The target is a DUF6879 domain-containing protein from Streptomycetaceae.

Target sequence: MSDPLPAAGGTYLDQEAYIADFERRFWNLGSEGFWKLERMQSYDEGDFPSWQALRRGDWEESLRLIEELRTEYEEYYGKISAAGFALHRVRVVERPIAPYIQWELHLLRTKYEYGERVSVLDATEIVGDETGGPLPELCVLGTEAVYVLDYTPAGAPNGAVRHTDPAMVTRARALIRRLHSAGEPLESYFRREVAELPPPRGV

Starting antibody Fv, numbered sequentially along each chain: VH: QITLKESGPTLVKPTQTLTLTCTVSGFSVLVYQMNWIRQPPGKALEWLGVIFMSGFKFYNAAFMSRLTITKDNSKNQVVLTMNNMDPVDTATYYCARLPRGGGIDNEAYWGQGTLVTVSS VL: DIQMTQSPSSLSASVGDRVTITCKASQDVEDYLAWYQQKPGKAPKLLIYDASTRATGVPDRFSGSGYGTDFTFTISSLQPEDIATYFCQQDLAARKTFGQGTKLEIK

Modelled complex:
Amino acid sequence: MSDPLPAAGGTYLDQEAYIADFERRFWNLGSEGFWKLERMQSYDEGDFPSWQALRRGDWEESLRLIEELRTEYEEYYGKISAAGFALHRVRVVERPIAPYIQWELHLLRTKYEYGERVSVLDATEIVGDETGGPLPELCVLGTEAVYVLDYTPAGAPNGAVRHTDPAMVTRARALIRRLHSAGEPLESYFRREVAELPPPRGV
Amino acid sequence: QITLKESGPTLVKPTQTLTLTCTVSGFSVLVYQMNWIRQPPGKALEWLGVIFMSGFKFYNAAFMSRLTITKDNSKNQVVLTMNNMDPVDTATYYCARLPRGGGIDNEAYWGQGTLVTVSS
Amino acid sequence: DIQMTQSPSSLSASVGDRVTITCKASQDVEDYLAWYQQKPGKAPKLLIYDASTRATGVPDRFSGSGYGTDFTFTISSLQPEDIATYFCQQDLAARKTFGQGTKLEIK
């Protein structure tokens, strides 16, 4: 039982500063790559068209809009591959699967098909890691930075606390790598738990 | 081989809405920050706004009530919309990819610019 | 917004002279500072990024230095083709800002 990333020692970045800092570092990651931990069961995705269609109750249009992203993802993940690093994501899922999570797993399946290394972890498998509360929302950029992501009560992005101390970055990456290894590959999880779910009811 | 080209009307009447399109060849607007900058005749460069690869948008505070920047991913285009044009908005308008800093992508690419005149 | 103030506004120098232009930021921008050259009727051309790194293909006579709020751009030996306006630009913030420009002329 431990707090993997206390707020002390970090630098607060509002959302605008966080986005600028992130995009400056993202394309320079090197072999350690990108590591993300998603613990919340819903985010506000803003004007993202597929999420907006989900909110309107138009599941078929939501899925169609996800399919339209494939051309973008071919270019995006192709550039990442050419730059020589990989994206890793741990998606923690609570049961029963929330409507947002059902939607997101369709989106993540598409990312997985284009090379993002997505691992799904049932929340019951991290109880030991969460004796002090839910794990934070984390994003680790190679060896340079880890962000503890902040969200509004409505789930909208709200900046981050950045740590650049190498020991903190290494500790955060090690946590996410361990959880990633413990989880199930997205395609396997999707076929077993998601593919036969009925359309979700609203968000 | 990389080109950025601004297109749209060159003459606009006061109060009208300006829409300019930046068409990009040689790289994908999906994975780079794309900027709009303008330059009134004989004056300094004024940065107008940016759209990030994530889709987040940030605007110059002096213009933010009047600006919208969007991407058209299928056409590899970035679009500037500026409402309620005034003669002081007469300028050459550029789209640009600016250097990212640090490791890769530290080249800059600017369009040739398009002069937009606002007069009655 | 972060304000960028260039000095001088205009400058006249002879071929072969060392030319120095300064740029002051209203806030710490670390080394996220670029220098551009703009000739009449043309788009700006990047010369320096990250305060001191020369862009590809830019001659060795162009250099930059600084960190934080105070930045210097230098042409070590002015050439006739260097007649232009020079701009600094900070890139720390998502909202970019340019200096007002320095017009360089040959005596």

All structures and mutation effects described here come from computational prediction, not from measurement.

## Design 1: heavy Gln33

Mutating heavy glutamine 33 to tyrosine is predicted to be strongly unfavorable for binding. In the starting design, this CDR-H1 glutamine hydrogen-bonds to target Glu23. With tyrosine, the model cannot place the antibody on the target reliably. A rigid ring probably cannot put its hydrogen-bond donor where the slim amide does. The starting design remains the incumbent, the best so far and the base for the next mutation.

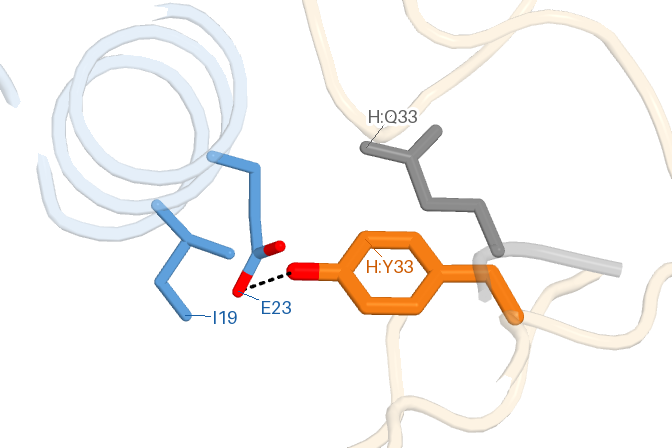
Heavy glutamine 33 to tyrosine, with the old side chain in gray, the new one in orange, and target Ile19 and Glu23 in blue. Here and below, any dashes link polar atoms that lie close in one sampled model; the text follows the consensus of the predictions, so the two can differ.

## Design 2: heavy Phe52 and Phe58

Once heavy phenylalanine 52 to valine and heavy phenylalanine 58 to tyrosine are in the sequence, predicted affinity is much lower. Both CDR-H2 rings lie against a target helix in the incumbent, heavy Phe52 on target Ile19, Ala20 and Glu23, and heavy Phe58 on target Glu16 and Ile19. The variant has no dependable binding mode. Valine may leave a hydrophobic patch uncovered, but the two mutations cannot be judged separately.

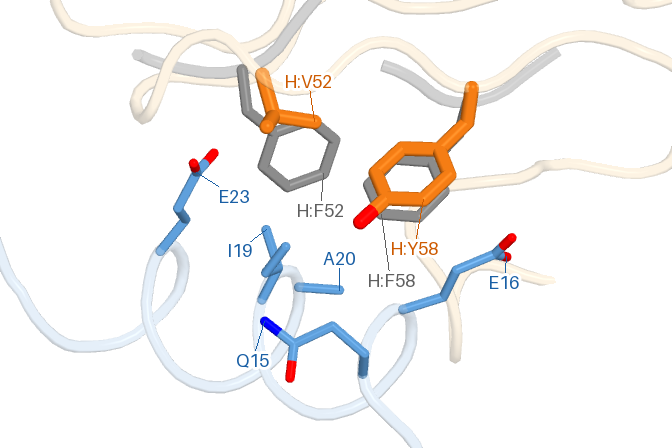
Heavy phenylalanine 52 to valine and phenylalanine 58 to tyrosine, with target Gln15, Glu16, Ile19, Ala20 and Glu23.

## Design 3: heavy Leu30

Per the model, binding after heavy leucine 30 to valine moves sharply upward relative to the incumbent. Leucine at this CDR-H1 position rests on target Glu72, whereas valine meets both Glu72 and Glu75. Nearby, heavy Ser28 trades its hydrogen bond to target Glu75 for packing, and heavy Arg100 stops packing against target Glu23. The shorter, beta-branched side chain may let the loop sit more snugly along the helix. This design becomes the incumbent.

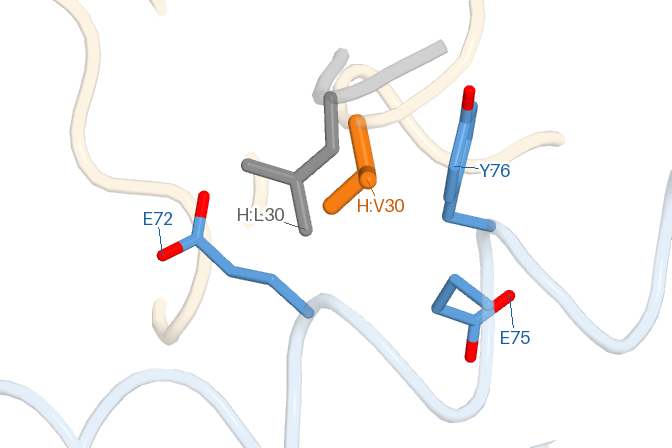
Heavy leucine 30 to valine, with target Glu72, Glu75 and Tyr76.

## Design 4: heavy Ser28 and Val31

Heavy serine 28 to methionine, paired with heavy valine 31 to glutamate, is computed to be highly unfavorable for binding. In the incumbent's CDR-H1, Ser28 touches target Glu75, while Val31 nestles among target Trp27, Tyr76 and Lys79 and has a backbone hydrogen bond with that lysine. No trustworthy complex emerges for the variant. Burying a charge beside aromatic rings is a plausible cause, although the methionine may contribute.

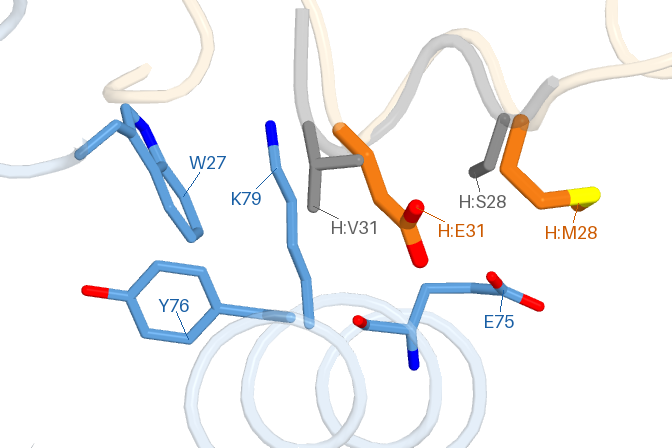
Heavy valine 31 to glutamate and serine 28 to methionine, overlaid on the earlier design's pose, with target Trp27, Glu75, Tyr76 and Lys79.

## Design 5: heavy Val31

With heavy valine 31 to aspartate in the sequence, affinity is expected to be much lower. The model again fails to settle on a complex, and here a single mutation is responsible. Target Lys79 might look like a partner for an acid, but the valine also lies against target Trp27 and Tyr76. A carboxylate would probably shed water there without adequate compensation.

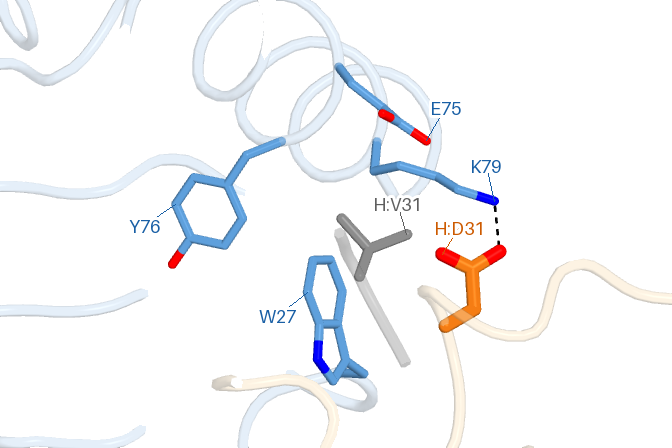
Heavy valine 31 to aspartate, with target Trp27, Glu75, Tyr76 and Lys79.

## Design 6: heavy Gly101

Modelled binding after heavy glycine 101 to aspartate moves steeply downward. The CDR-H3 glycine only grazes target Arg24 and Asn28, and the aspartate only grazes target Trp27. The larger change is next door, where heavy Arg100 loses its salt bridge to target Glu23 and its packing on target Arg24 and Trp27. Glycine may permit a loop shape that a residue with a side chain disturbs.

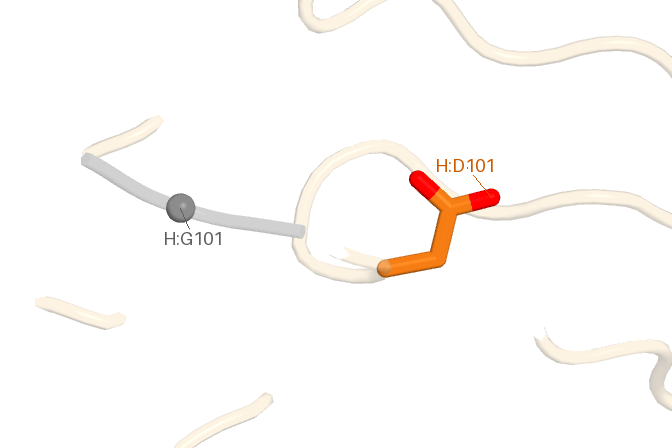
Heavy glycine 101 to aspartate, with the old binder overlaid on the new pose and no target residue near enough to draw.

## Design 7: heavy Phe58

Heavy phenylalanine 58 to lysine is predicted to be unfavorable for binding. Lysine keeps the packing on target Glu16 and adds a salt bridge to it, but gives up target Ile19. Heavy Arg100 also loses its salt bridge to target Glu23. An ion pair at the surface competes with water, so the new one may be worth too little to offset the other changes.

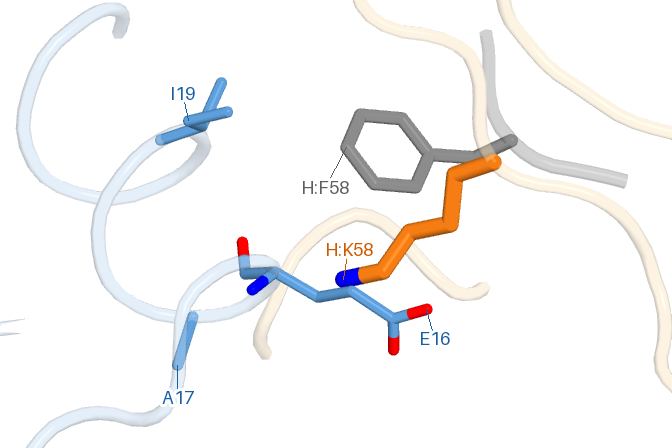
Heavy phenylalanine 58 to lysine, with target Glu16, Ala17 and Ile19.

## Design 8: heavy Val31 and light Asp91

Once heavy valine 31 to glutamate and light aspartate 91 to tryptophan are in place, computed affinity is far lower. The incumbent's light Asp91, in CDR-L3, has a backbone hydrogen bond with target Arg24. The variant's placement is too uncertain for its contacts to be read. The result matches the other designs with an acid at heavy position 31, so it says little about the tryptophan.

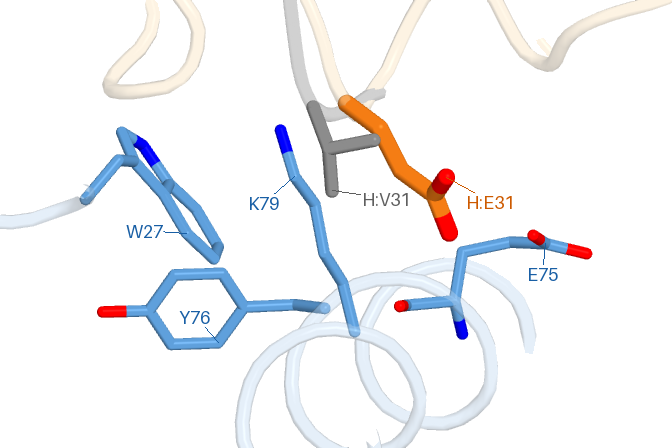
Heavy valine 31 to glutamate, overlaid on the earlier design's pose, with target Trp27, Glu75, Tyr76 and Lys79.

## Design 9: heavy Met53 and Phe58

Per the model, heavy methionine 53 to tyrosine with heavy phenylalanine 58 to tyrosine moves binding far downward. In CDR-H2, Tyr53 still lies against target Glu23 and Trp27 and also reaches Tyr76, but lacks the methionine's backbone hydrogen bond to Glu23. Heavy Tyr58 keeps target Glu16 and loses Ile19.

Elsewhere, light Arg95 gains a backbone hydrogen bond with target Glu16, heavy Val31 loses one with target Lys79, and heavy Phe52 leaves target Ala20. The added bulk may shift the whole loop, though neither tyrosine is tested alone.

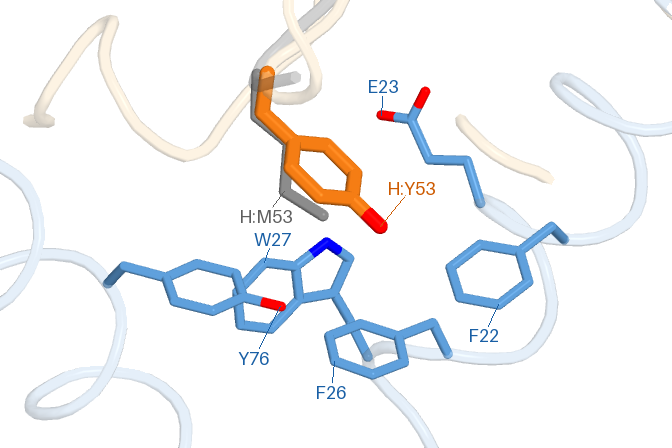
Heavy methionine 53 to tyrosine, with target Phe22, Glu23, Phe26, Trp27 and Tyr76.

## Design 10: light Asp31 and Asp91

Light aspartate 31 to glutamate together with light aspartate 91 to tyrosine is predicted to be favorable for binding. Light position 31, in CDR-L1, has no consistent target contact before or after, and light position 91 keeps its backbone hydrogen bond with target Arg24.

The differences center on heavy Arg100. It exchanges its salt bridge with target Glu23 for packing and a hydrogen bond to that residue's backbone, gains a backbone hydrogen bond with target Arg24, and no longer sits near the like charge of target Lys79. Heavy Val31 loses its backbone bond to that lysine. The benefit may come indirectly from a better-seated arginine, and cannot be assigned to either mutation. Both carry forward in the new incumbent.

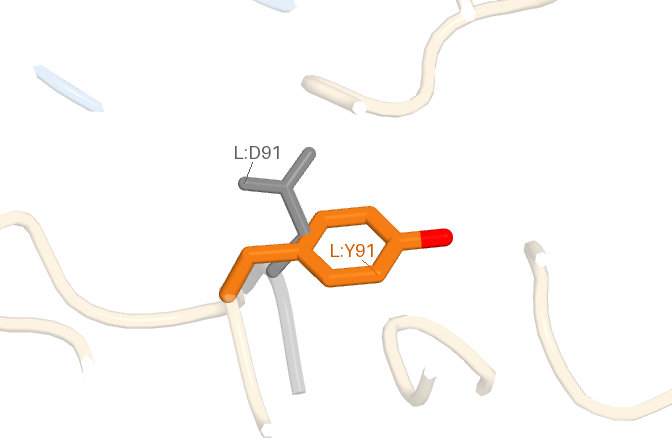
Light aspartate 91 to tyrosine, with no target residue near enough to draw.

## Design 11: light Tyr32

With light tyrosine 32 to phenylalanine in the sequence, predicted affinity is essentially unchanged. Either ring at this CDR-L1 position rests against target Arg24, which suggests that the hydroxyl adds little. The incumbent keeps its tyrosine.

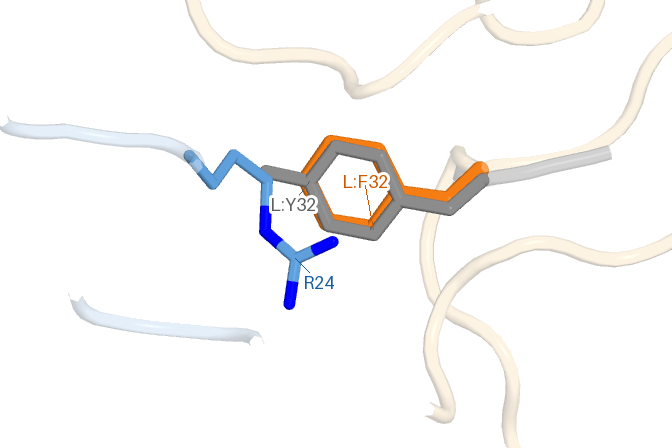
Light tyrosine 32 to phenylalanine, with target Arg24.

## Design 12: heavy Ser54 and Phe58

After heavy serine 54 to glycine and heavy phenylalanine 58 to alanine, modelled binding moves upward. The serine only brushes target Ile19 and Glu23, and the glycine makes no lasting contact. Alanine retains target Glu16 but not Ile19. Between them in CDR-H2, heavy Phe56 gains packing on target Gln15 and Glu16.

Smaller neighbors may let that ring settle against the helix, although their separate effects are unknown. Contact between heavy position 58 and target Ile19, also lost in designs 7 and 9, appears dispensable here. This design becomes the incumbent.

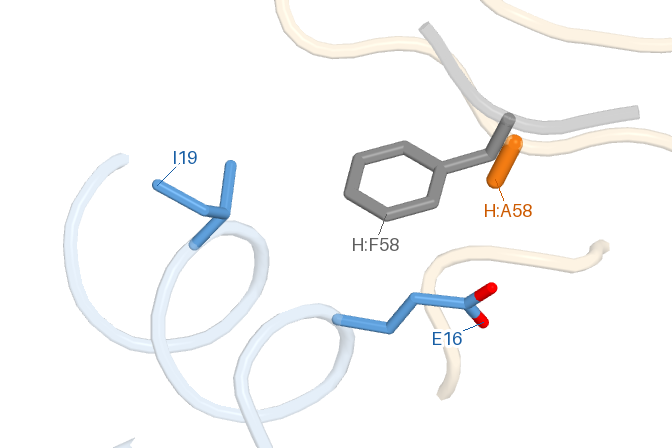
Heavy phenylalanine 58 to alanine, with target Glu16 and Ile19.

## Design 13: heavy Val31

Heavy valine 31 to tryptophan is computed to be very unfavorable for binding. Tryptophan lies against target Glu72, Glu75 and Tyr76 and hydrogen-bonds to Glu75, but abandons Trp27 and Lys79. Heavy Ser28 and Val30 both lose target Glu75, and heavy Met53 loses its packing on target Glu23. Taken with the acidic variants, this suggests a site that needs a compact side chain as well as a nonpolar one.

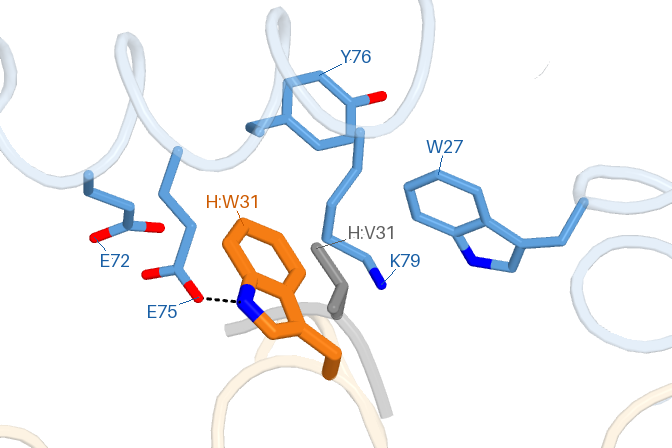
Heavy valine 31 to tryptophan, with target Trp27, Glu72, Glu75, Tyr76 and Lys79.

## Design 14: light Tyr32

Once light tyrosine 32 to glutamate is introduced, expected affinity is about the same. Glutamate rests on target Arg24 as tyrosine does, with no salt bridge despite the opposite charges. Heavy Arg100 gains packing on target Trp27, while it and light Tyr91 lose their backbone hydrogen bonds with target Arg24. These changes may roughly cancel, and the incumbent stands.

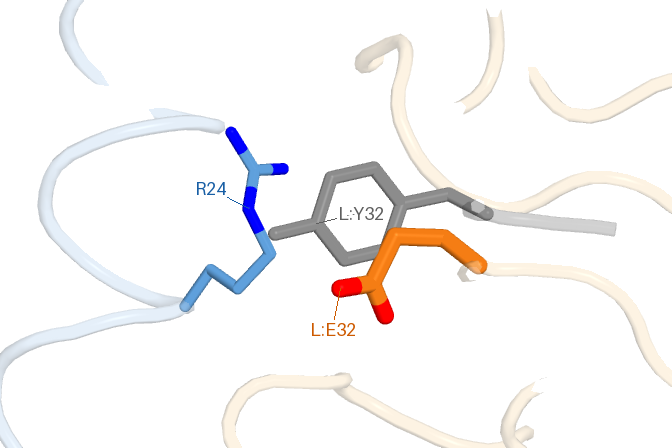
Light tyrosine 32 to glutamate, with target Arg24.

## Design 15: light Arg95

Per the model, light arginine 95 to lysine moves binding neither up nor down appreciably. The CDR-L3 arginine lies against target Glu16 and forms a salt bridge with it, whereas lysine keeps only the packing. That ion pair therefore seems to contribute little. The incumbent retains arginine.

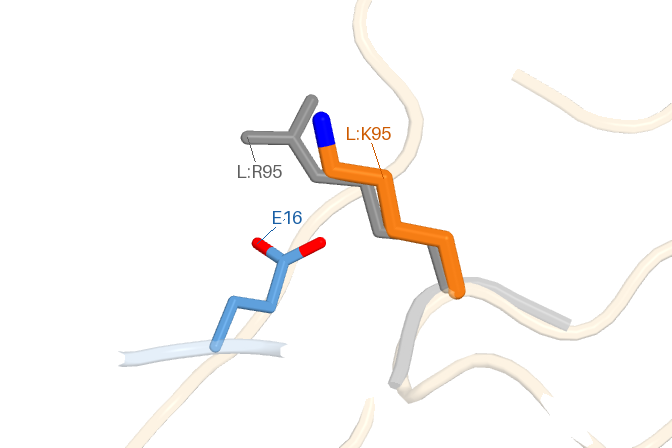
Light arginine 95 to lysine, with target Glu16.

## Design 16: heavy Ile104

Heavy isoleucine 104 to valine is predicted to be neutral for binding. Both beta-branched side chains at this CDR-H3 position sit against the target loop residues Trp27 and Asn28, so isoleucine's extra carbon appears unnecessary. The mutation is not carried forward.

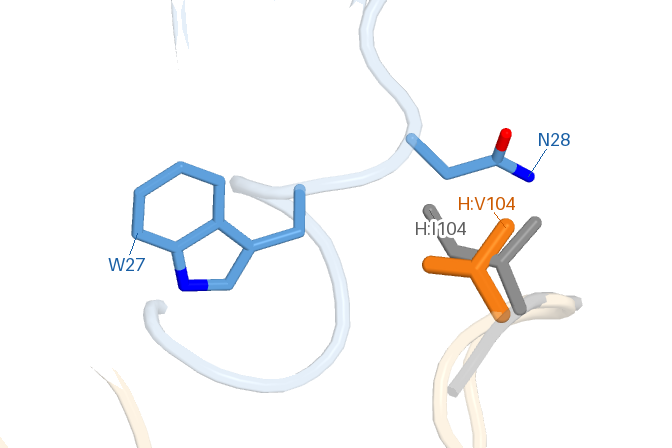
Heavy isoleucine 104 to valine, with target Trp27 and Asn28.

## Design 17: heavy Gly101 and light Ala93

With heavy glycine 101 to tyrosine and light alanine 93 to tryptophan in the sequence, predicted affinity is much lower. Tyrosine packs against and hydrogen-bonds to target Arg24, which glycine hardly reaches. In CDR-L3, alanine skims target Ala20, while tryptophan finds no stable partner.

Meanwhile, heavy Val30 loses target Glu75, heavy Tyr32 loses a hydrogen bond to target Lys79, and heavy Arg100 loses packing on target Glu23. As in design 6, replacing the glycine may distort the loop, although the tryptophan could also be responsible. Neither mutation is kept.

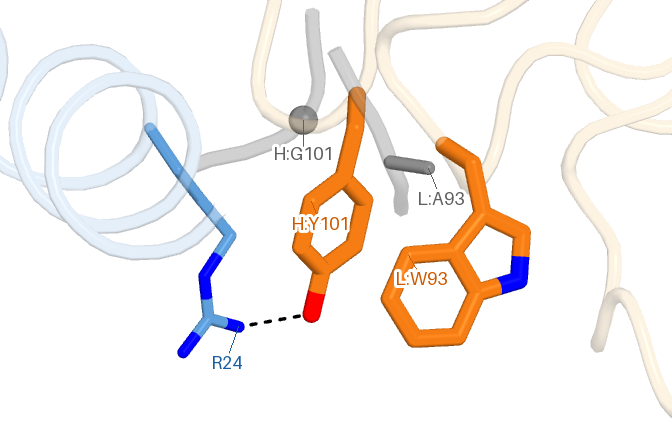
Heavy glycine 101 to tyrosine and light alanine 93 to tryptophan, with target Arg24.

## What the predictions favor

Design 12 is the best overall, with predicted binding far stronger than the starting design's. It carries heavy leucine 30 to valine, serine 54 to glycine and phenylalanine 58 to alanine, plus light aspartate 31 to glutamate and aspartate 91 to tyrosine.

Final sequence: VH: QITLKESGPTLVKPTQTLTLTCTVSGFSVVVYQMNWIRQPPGKALEWLGVIFMGGFKAYNAAFMSRLTITKDNSKNQVVLTMNNMDPVDTATYYCARLPRGGGIDNEAYWGQGTLVTVSS VL: DIQMTQSPSSLSASVGDRVTITCKASQDVEEYLAWYQQKPGKAPKLLIYDASTRATGVPDRFSGSGYGTDFTFTISSLQPEDIATYFCQQYLAARKTFGQGTKLEIK

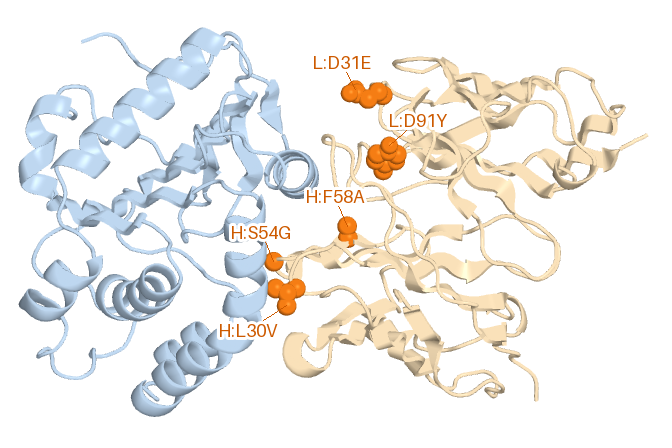
The whole final complex, with the target in pale blue, the binder in pale orange, and side chains that differ from the start as orange spheres.

The heavy chain carries most of the modelled interface. The predictions favor compact nonpolar side chains at heavy positions 30 and 31, the first against target Glu72 and Glu75 and the second among Trp27, Tyr76 and Lys79. They favor keeping heavy Gln33 as a hydrogen-bond partner for target Glu23. On the evidence of paired mutations, they also favor hydrophobic heavy Phe52 and Met53, small residues at heavy positions 54 and 58 around Phe56, and light Glu31 with Tyr91. In CDR-H3, Arg100 lies along target Glu23 and Arg24, apparently helped by glycine at position 101, while the untested Asp105 pairs with target Lys79.

Light position 32 tolerates phenylalanine or glutamate, light 95 lysine, and heavy 104 valine, all without predicted gain. The predictions argue against acids or great bulk at heavy position 31, tyrosine at heavy 33, lysine at heavy 58, and replacing heavy Gly101. They also caution against trusting a new salt bridge or hydrogen bond when contacts elsewhere in the interface are lost with it.